# Mutations in a minibinder against a CheX-like domain protein

The target was a chemotaxis phosphatase CheX-like domain-containing protein from Rhodopirellula sallentina: MTLPSDGMNTDPMTIEMAVTDAIDQSVRNTFQTMLGTDVVNISHTANNRFAASDSDGMGSDSDRILSIEMSWTGGLTGFLTLIVDTHSADRWANALLGGRECEEGHLVCREDRDDSVREITNLIVGGAKTRLEDFNLTMTLPIVRYVQPRSLDCTAASTDIRLIYRADSAKFALLASVNERF

The starting binder had 68 residues: MKTKLLYSEAIGDYIVEFSVFKDKNGKDMYIAALKDRETGEVLKEFVSDDKHETFKEYFKLKLLLRKL

The target site combined a largely nonpolar patch (Thr33, Met34, Leu35, Leu96, Leu97 and Leu123) with acidic neighbors (Asp112, Asp115 and Glu119). The binder faced it mainly with its helix. All structures and outcomes here are model predictions, and experiments might show otherwise. Each mutant was made from and compared with the best design so far, called the reference.

## Phenylalanine 55 to aspartate

In this binder, changing phenylalanine 55 to aspartate reduced predicted binding. Phe55 had rested against target Thr33, Met34, Leu96 and Leu123, whereas the mutant could not be placed reliably. A short, charged side chain probably suited this nonpolar surface poorly.

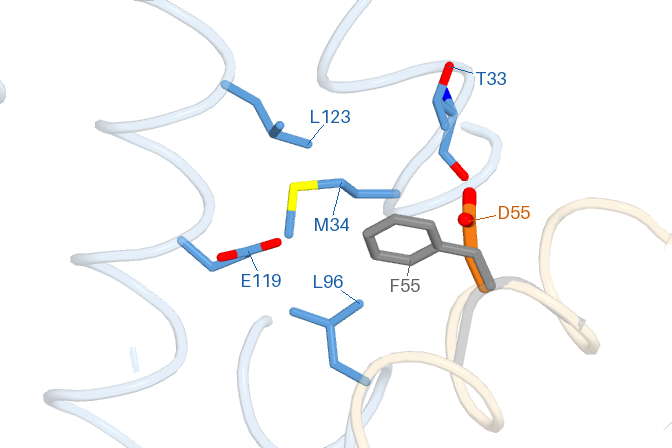
Phenylalanine 55 (old, gray) to aspartate (new, orange), overlaid on the reference pose, with target Thr33, Met34, Leu96, Glu119 and Leu123 in blue. Only one of the repeated predictions is pictured each time, with dashes for its possible hydrogen bonds; only those that persist from model to model count as bonds in the text.

## Tyrosine 7 to leucine and lysine 56 to methionine

Tyrosine 7 to leucine with lysine 56 to methionine brought predicted binding down against the reference. Tyr7, on the binder's first strand, had grazed target Thr33, while helical Lys56 had leaned on Leu96. The mutant's position was uncertain, and neither mutation could be blamed individually.

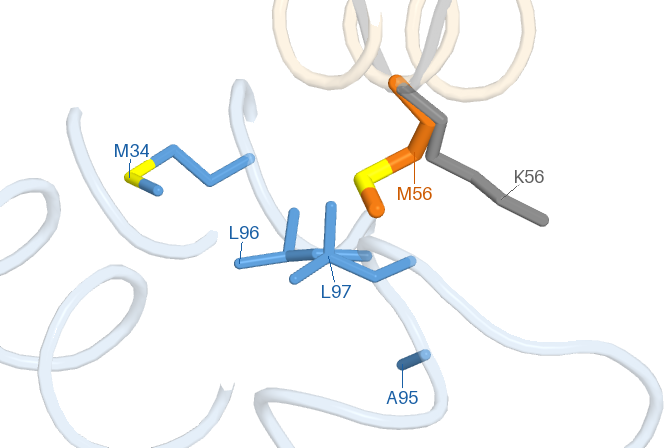
Lysine 56 to methionine, overlaid on the reference pose, with target Met34, Ala95, Leu96 and Leu97.

## Leucine 63 to glutamine

Leucine 63 to glutamine was likely a wash for predicted binding. Gln63 kept the leucine's contacts with target Leu97 and Asp115 and added a hydrogen bond to Asp112. That bond may merely have offset the cost of shedding water from a polar group. Leucine stayed.

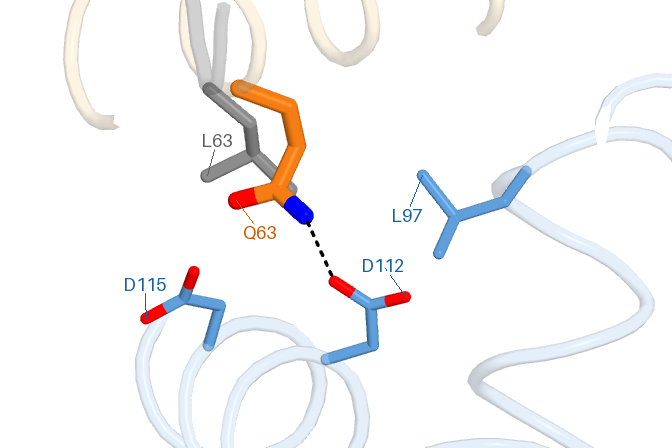
Leucine 63 to glutamine, with target Leu97, Asp112 and Asp115.

## Phenylalanine 59 to serine

Changing phenylalanine 59 to serine weakened modelled binding. The ring had spanned target Leu96, Leu97, Asp115, Ser116 and Glu119, and the mutant had no dependable binding geometry. Serine was presumably too small and polar to fill that space.

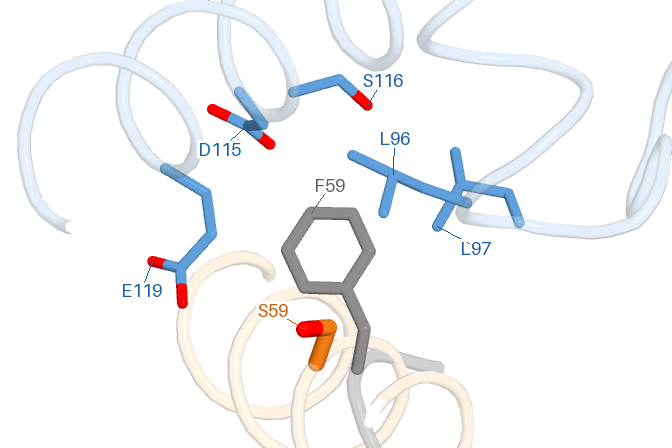
Phenylalanine 59 to serine, with target Leu96, Leu97, Asp115, Ser116 and Glu119.

## Histidine 52 to serine and phenylalanine 55 to methionine

With histidine 52 to serine and phenylalanine 55 to methionine, computed binding fell below the reference. His52 had hydrogen-bonded to the backbone of target Met34 and touched Leu35, close to where Phe55 lay. The mutant's placement was unreliable. Flexible methionine may have been a poor substitute for a ring, but serine could also have been responsible.

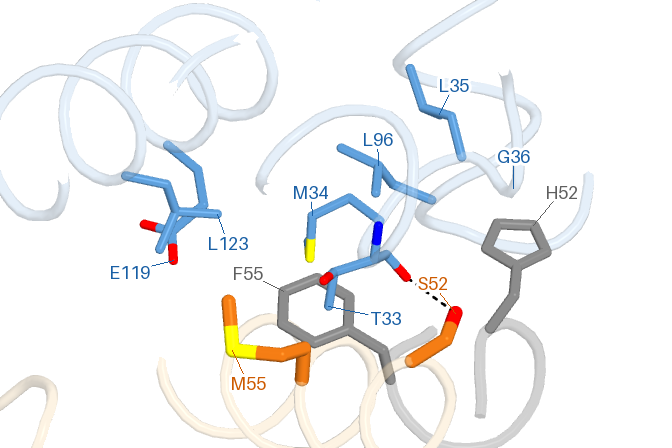
Histidine 52 to serine and phenylalanine 55 to methionine, with target Thr33, Met34, Leu35, Gly36, Leu96, Glu119 and Leu123.

## Histidine 52 to proline

Histidine 52 to proline was predicted to be a large improvement, and this mutant became the reference. Pro52 kept the contact with target Leu35 but gave up the hydrogen bond to Met34. Elsewhere, binder Phe18 reached target Thr33, and binder Lys67 lost its salt bridge to Asp112. These contacts hardly explained the gain. Proline is often comfortable near the beginning of a helix, and its rigidity may have steadied this one.

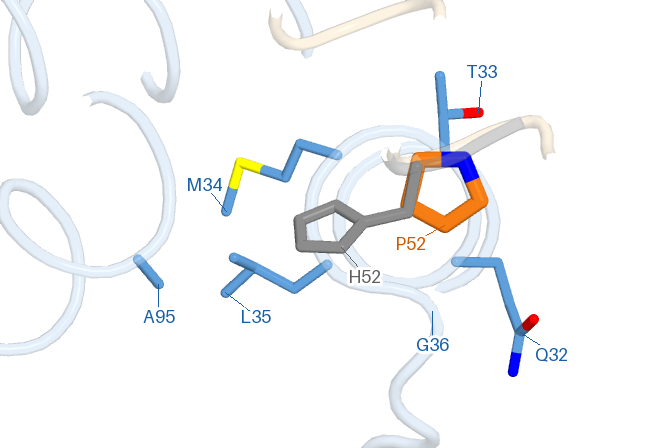
Histidine 52 to proline, with target Gln32, Thr33, Met34, Leu35, Gly36 and Ala95.

## Lysine 4 to glutamate

Changing lysine 4 to glutamate left predicted binding essentially unaltered. Neither residue, on the binder's first strand, made lasting contact with the target. Other contacts shifted without net effect: binder Lys67 regained target Asp112, for example, while binder Phe18 left Thr33. The mutation was not kept.

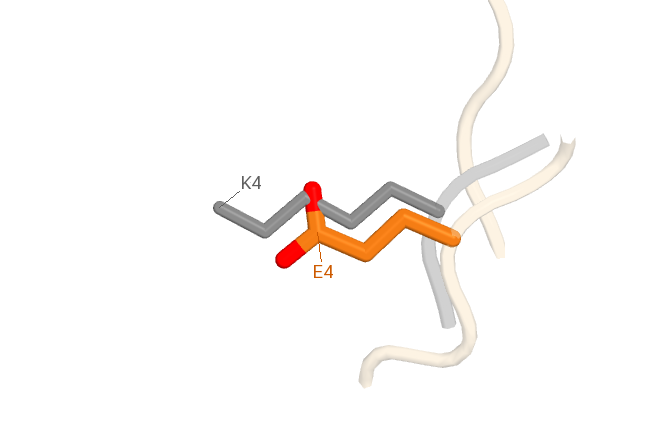
Lysine 4 to glutamate, with no target residue near enough to draw.

## Leucine 34 to alanine and phenylalanine 55 to tyrosine

Binder leucine 34 to alanine with phenylalanine 55 to tyrosine raised predicted binding above the reference, and both were carried forward. Position 34, on the third strand, had no persistent target contact before or after. Tyr55 kept the ring's contacts with target Thr33, Met34, Glu119 and Leu123, lost Leu96, and hydrogen-bonded to Glu119.

Binder Pro52 also reached target Gly36, and like-charge approaches disappeared between binder Glu9 and target Glu119 and between binder Lys67 and target Arg100. An aromatic ring with a hydroxyl plausibly suited this border between nonpolar and acidic surface, although neither mutation was tested alone.

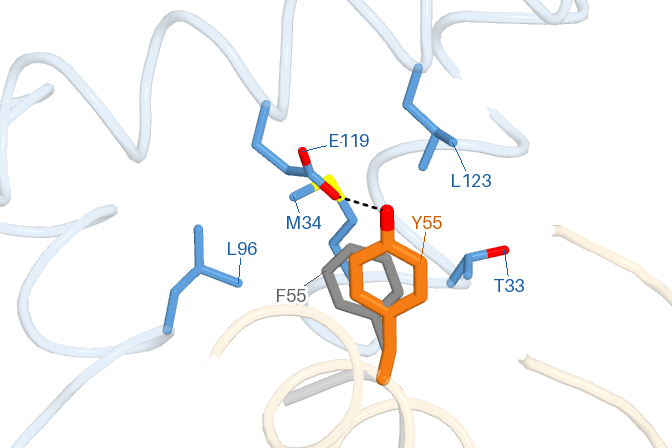
Phenylalanine 55 to tyrosine, with target Thr33, Met34, Leu96, Glu119 and Leu123.

## Lysine 60 to tyrosine and lysine 62 to histidine

Lysine 60 to tyrosine with lysine 62 to histidine was likely a major setback for predicted binding. Lys60 had lain against target Leu97, and Lys62 had formed a salt bridge with Glu119. No trustworthy arrangement emerged for the mutant. Shorter and mostly uncharged, histidine probably could not maintain that bridge, though the bulky tyrosine may also have interfered.

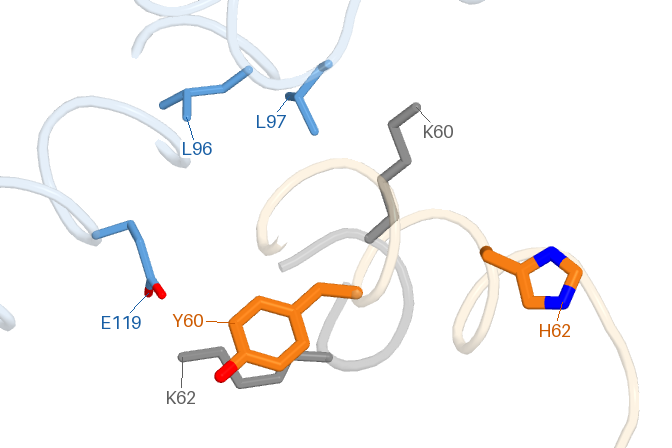
Lysine 60 to tyrosine and lysine 62 to histidine, overlaid on the reference pose, with target Leu96, Leu97 and Glu119.

## Leucine 64 to glutamate

Changing leucine 64 to glutamate boosted modelled binding, giving a new reference. Neither residue steadily touched the target, so contacts offered no explanation. Glutamate may have suited the binder's own lysine-rich helix.

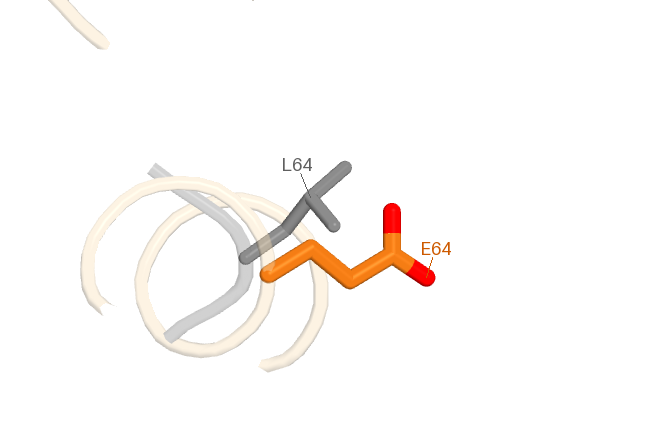
Leucine 64 to glutamate, with no target residue within drawing range.

## Lysine 51 to arginine

With lysine 51 to arginine, predicted binding dropped far below the reference. Lys51 had both pressed against target Thr33 and hydrogen-bonded to it, whereas Arg51 only touched it. Positive charge was evidently not enough, and the broad guanidinium group may have lacked the geometry for that bond.

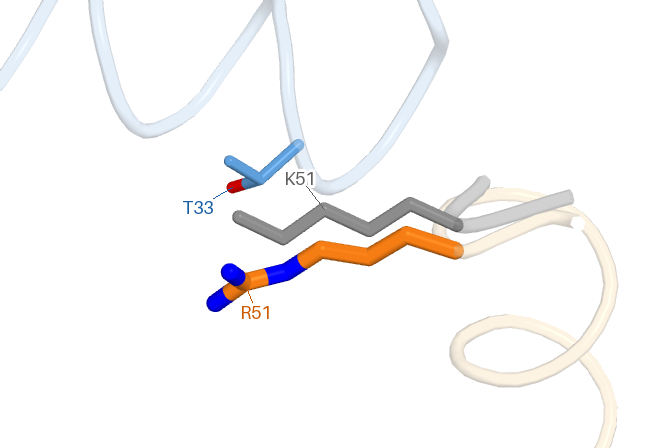
Lysine 51 to arginine, with target Thr33.

## Tyrosine 58 to histidine

Tyrosine 58 to histidine was expected to be a severe setback. Binder Tyr58 had only brushed target Glu119, and His58 made no stable contact. So small a contact did not account for the loss. The larger ring may have supported the binder's fold or neighboring side chains.

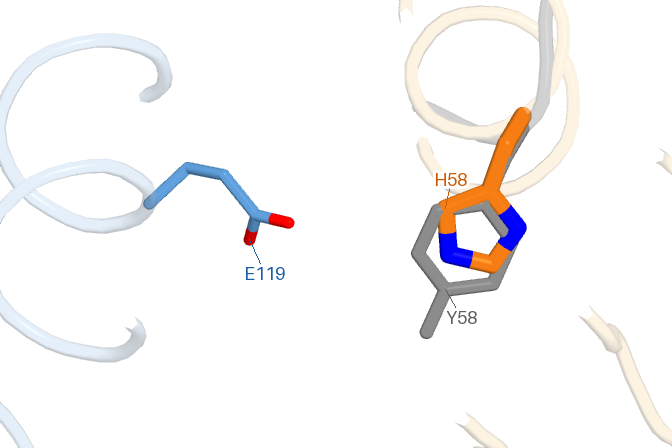
Tyrosine 58 to histidine, with target Glu119.

## Lysine 51 to glutamine and leucine 63 to lysine

Changing lysine 51 to glutamine and leucine 63 to lysine greatly reduced predicted binding. Gln51 touched target Thr33 without the hydrogen bond. Lys63 stayed against Leu97 and formed salt bridges with Asp112 and Asp115, which did not rescue the mutant. The arginine result made position 51 the likelier cause, but the two effects were not separated.

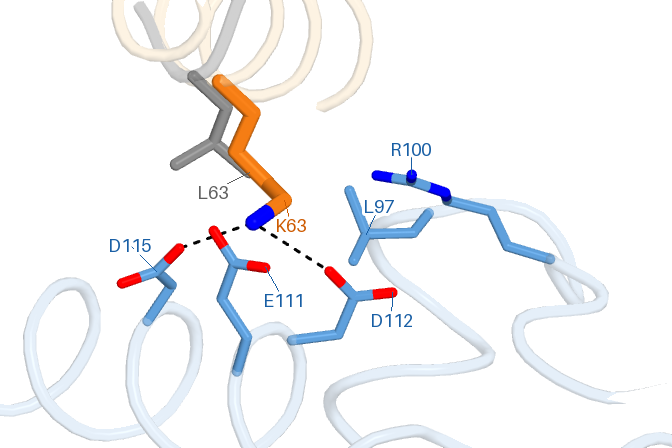
Leucine 63 to lysine, with target Leu97, Arg100, Glu111, Asp112 and Asp115.

## Phenylalanine 59 to tyrosine

Phenylalanine 59 to tyrosine took computed binding down from the reference. Tyr59 hydrogen-bonded to the side chain and backbone of target Ser116 but lost Leu97 and Asp115, and binder Leu63 also left Leu97. The hydroxyl seemed to cost more in packing than it returned in bonding. Together with the serine result, this suggested a preference for a large, wholly nonpolar side chain.

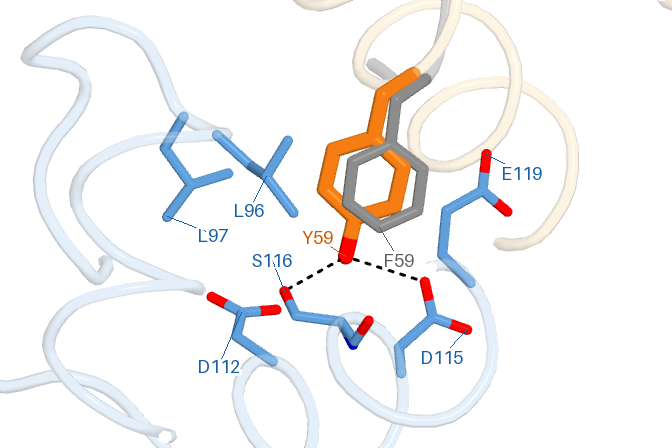
Phenylalanine 59 to tyrosine, with target Leu96, Leu97, Asp112, Asp115, Ser116 and Glu119.

## Lysine 51 to asparagine

Lysine 51 to asparagine was likely a large setback for predicted binding. Asn51 lost target Thr33 and only skimmed Met34. Binder Pro52 shifted from Leu35 and Gly36 to Thr33, and binder Tyr7 lost Leu123. New bonds from binder Lys56 to the Met34 backbone and from Lys67 to Asp112 did not compensate. Every replacement at position 51 had lost the Thr33 hydrogen bond, suggesting that lysine's reach and slender tip mattered.

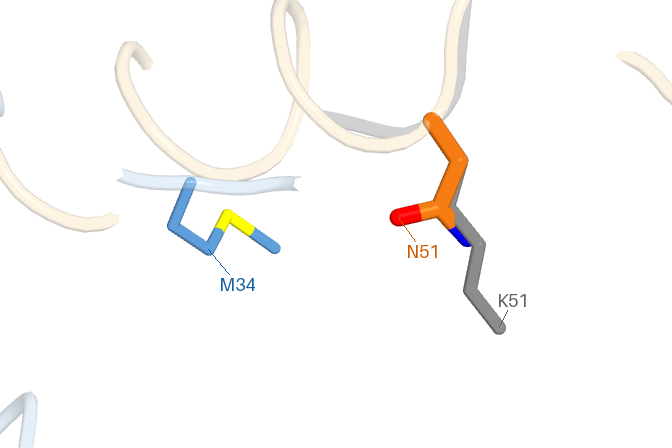
Lysine 51 to asparagine, with the old binder overlaid on the new pose and target Met34 shown.

## What the predictions favored

The best design carried leucine 34 to alanine, histidine 52 to proline, phenylalanine 55 to tyrosine and leucine 64 to glutamate. Its predicted binding was far better than at the start, with a confidently modelled interface.

Its sequence was: MKTKLLYSEAIGDYIVEFSVFKDKNGKDMYIAAAKDRETGEVLKEFVSDDKPETYKEYFKLKLELRKL

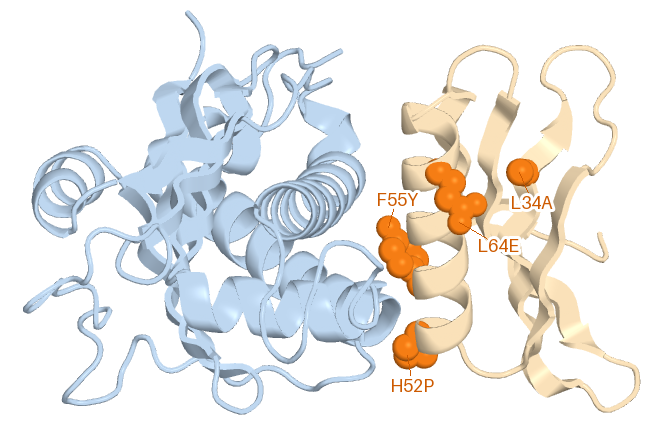
The final complex, with the target pale blue, the binder pale orange and the mutated side chains as orange spheres.

The predictions favored a helix presenting aromatic rings at binder positions 55 and 59: tyrosine between target Met34, Leu123 and Glu119, and phenylalanine against Leu96 and Leu97. At the start of the helix, they favored Lys51 bonding to target Thr33 and Pro52 against Leu35 and Gly36. Binder Lys62 paired with target Glu119, while Lys56, Lys60 and Leu63 lined the stretch from Ala95 to Leu97, although only position 63 was varied alone, and it tolerated glutamine. Tyr58 and Glu64 were preferred despite little or no target contact.

The predictions argued against replacing Lys51, putting small polar residues at 55 or 59, or shrinking Tyr58 to histidine. They also disfavored gaining hydrogen bonds at the expense of packing against target Leu97.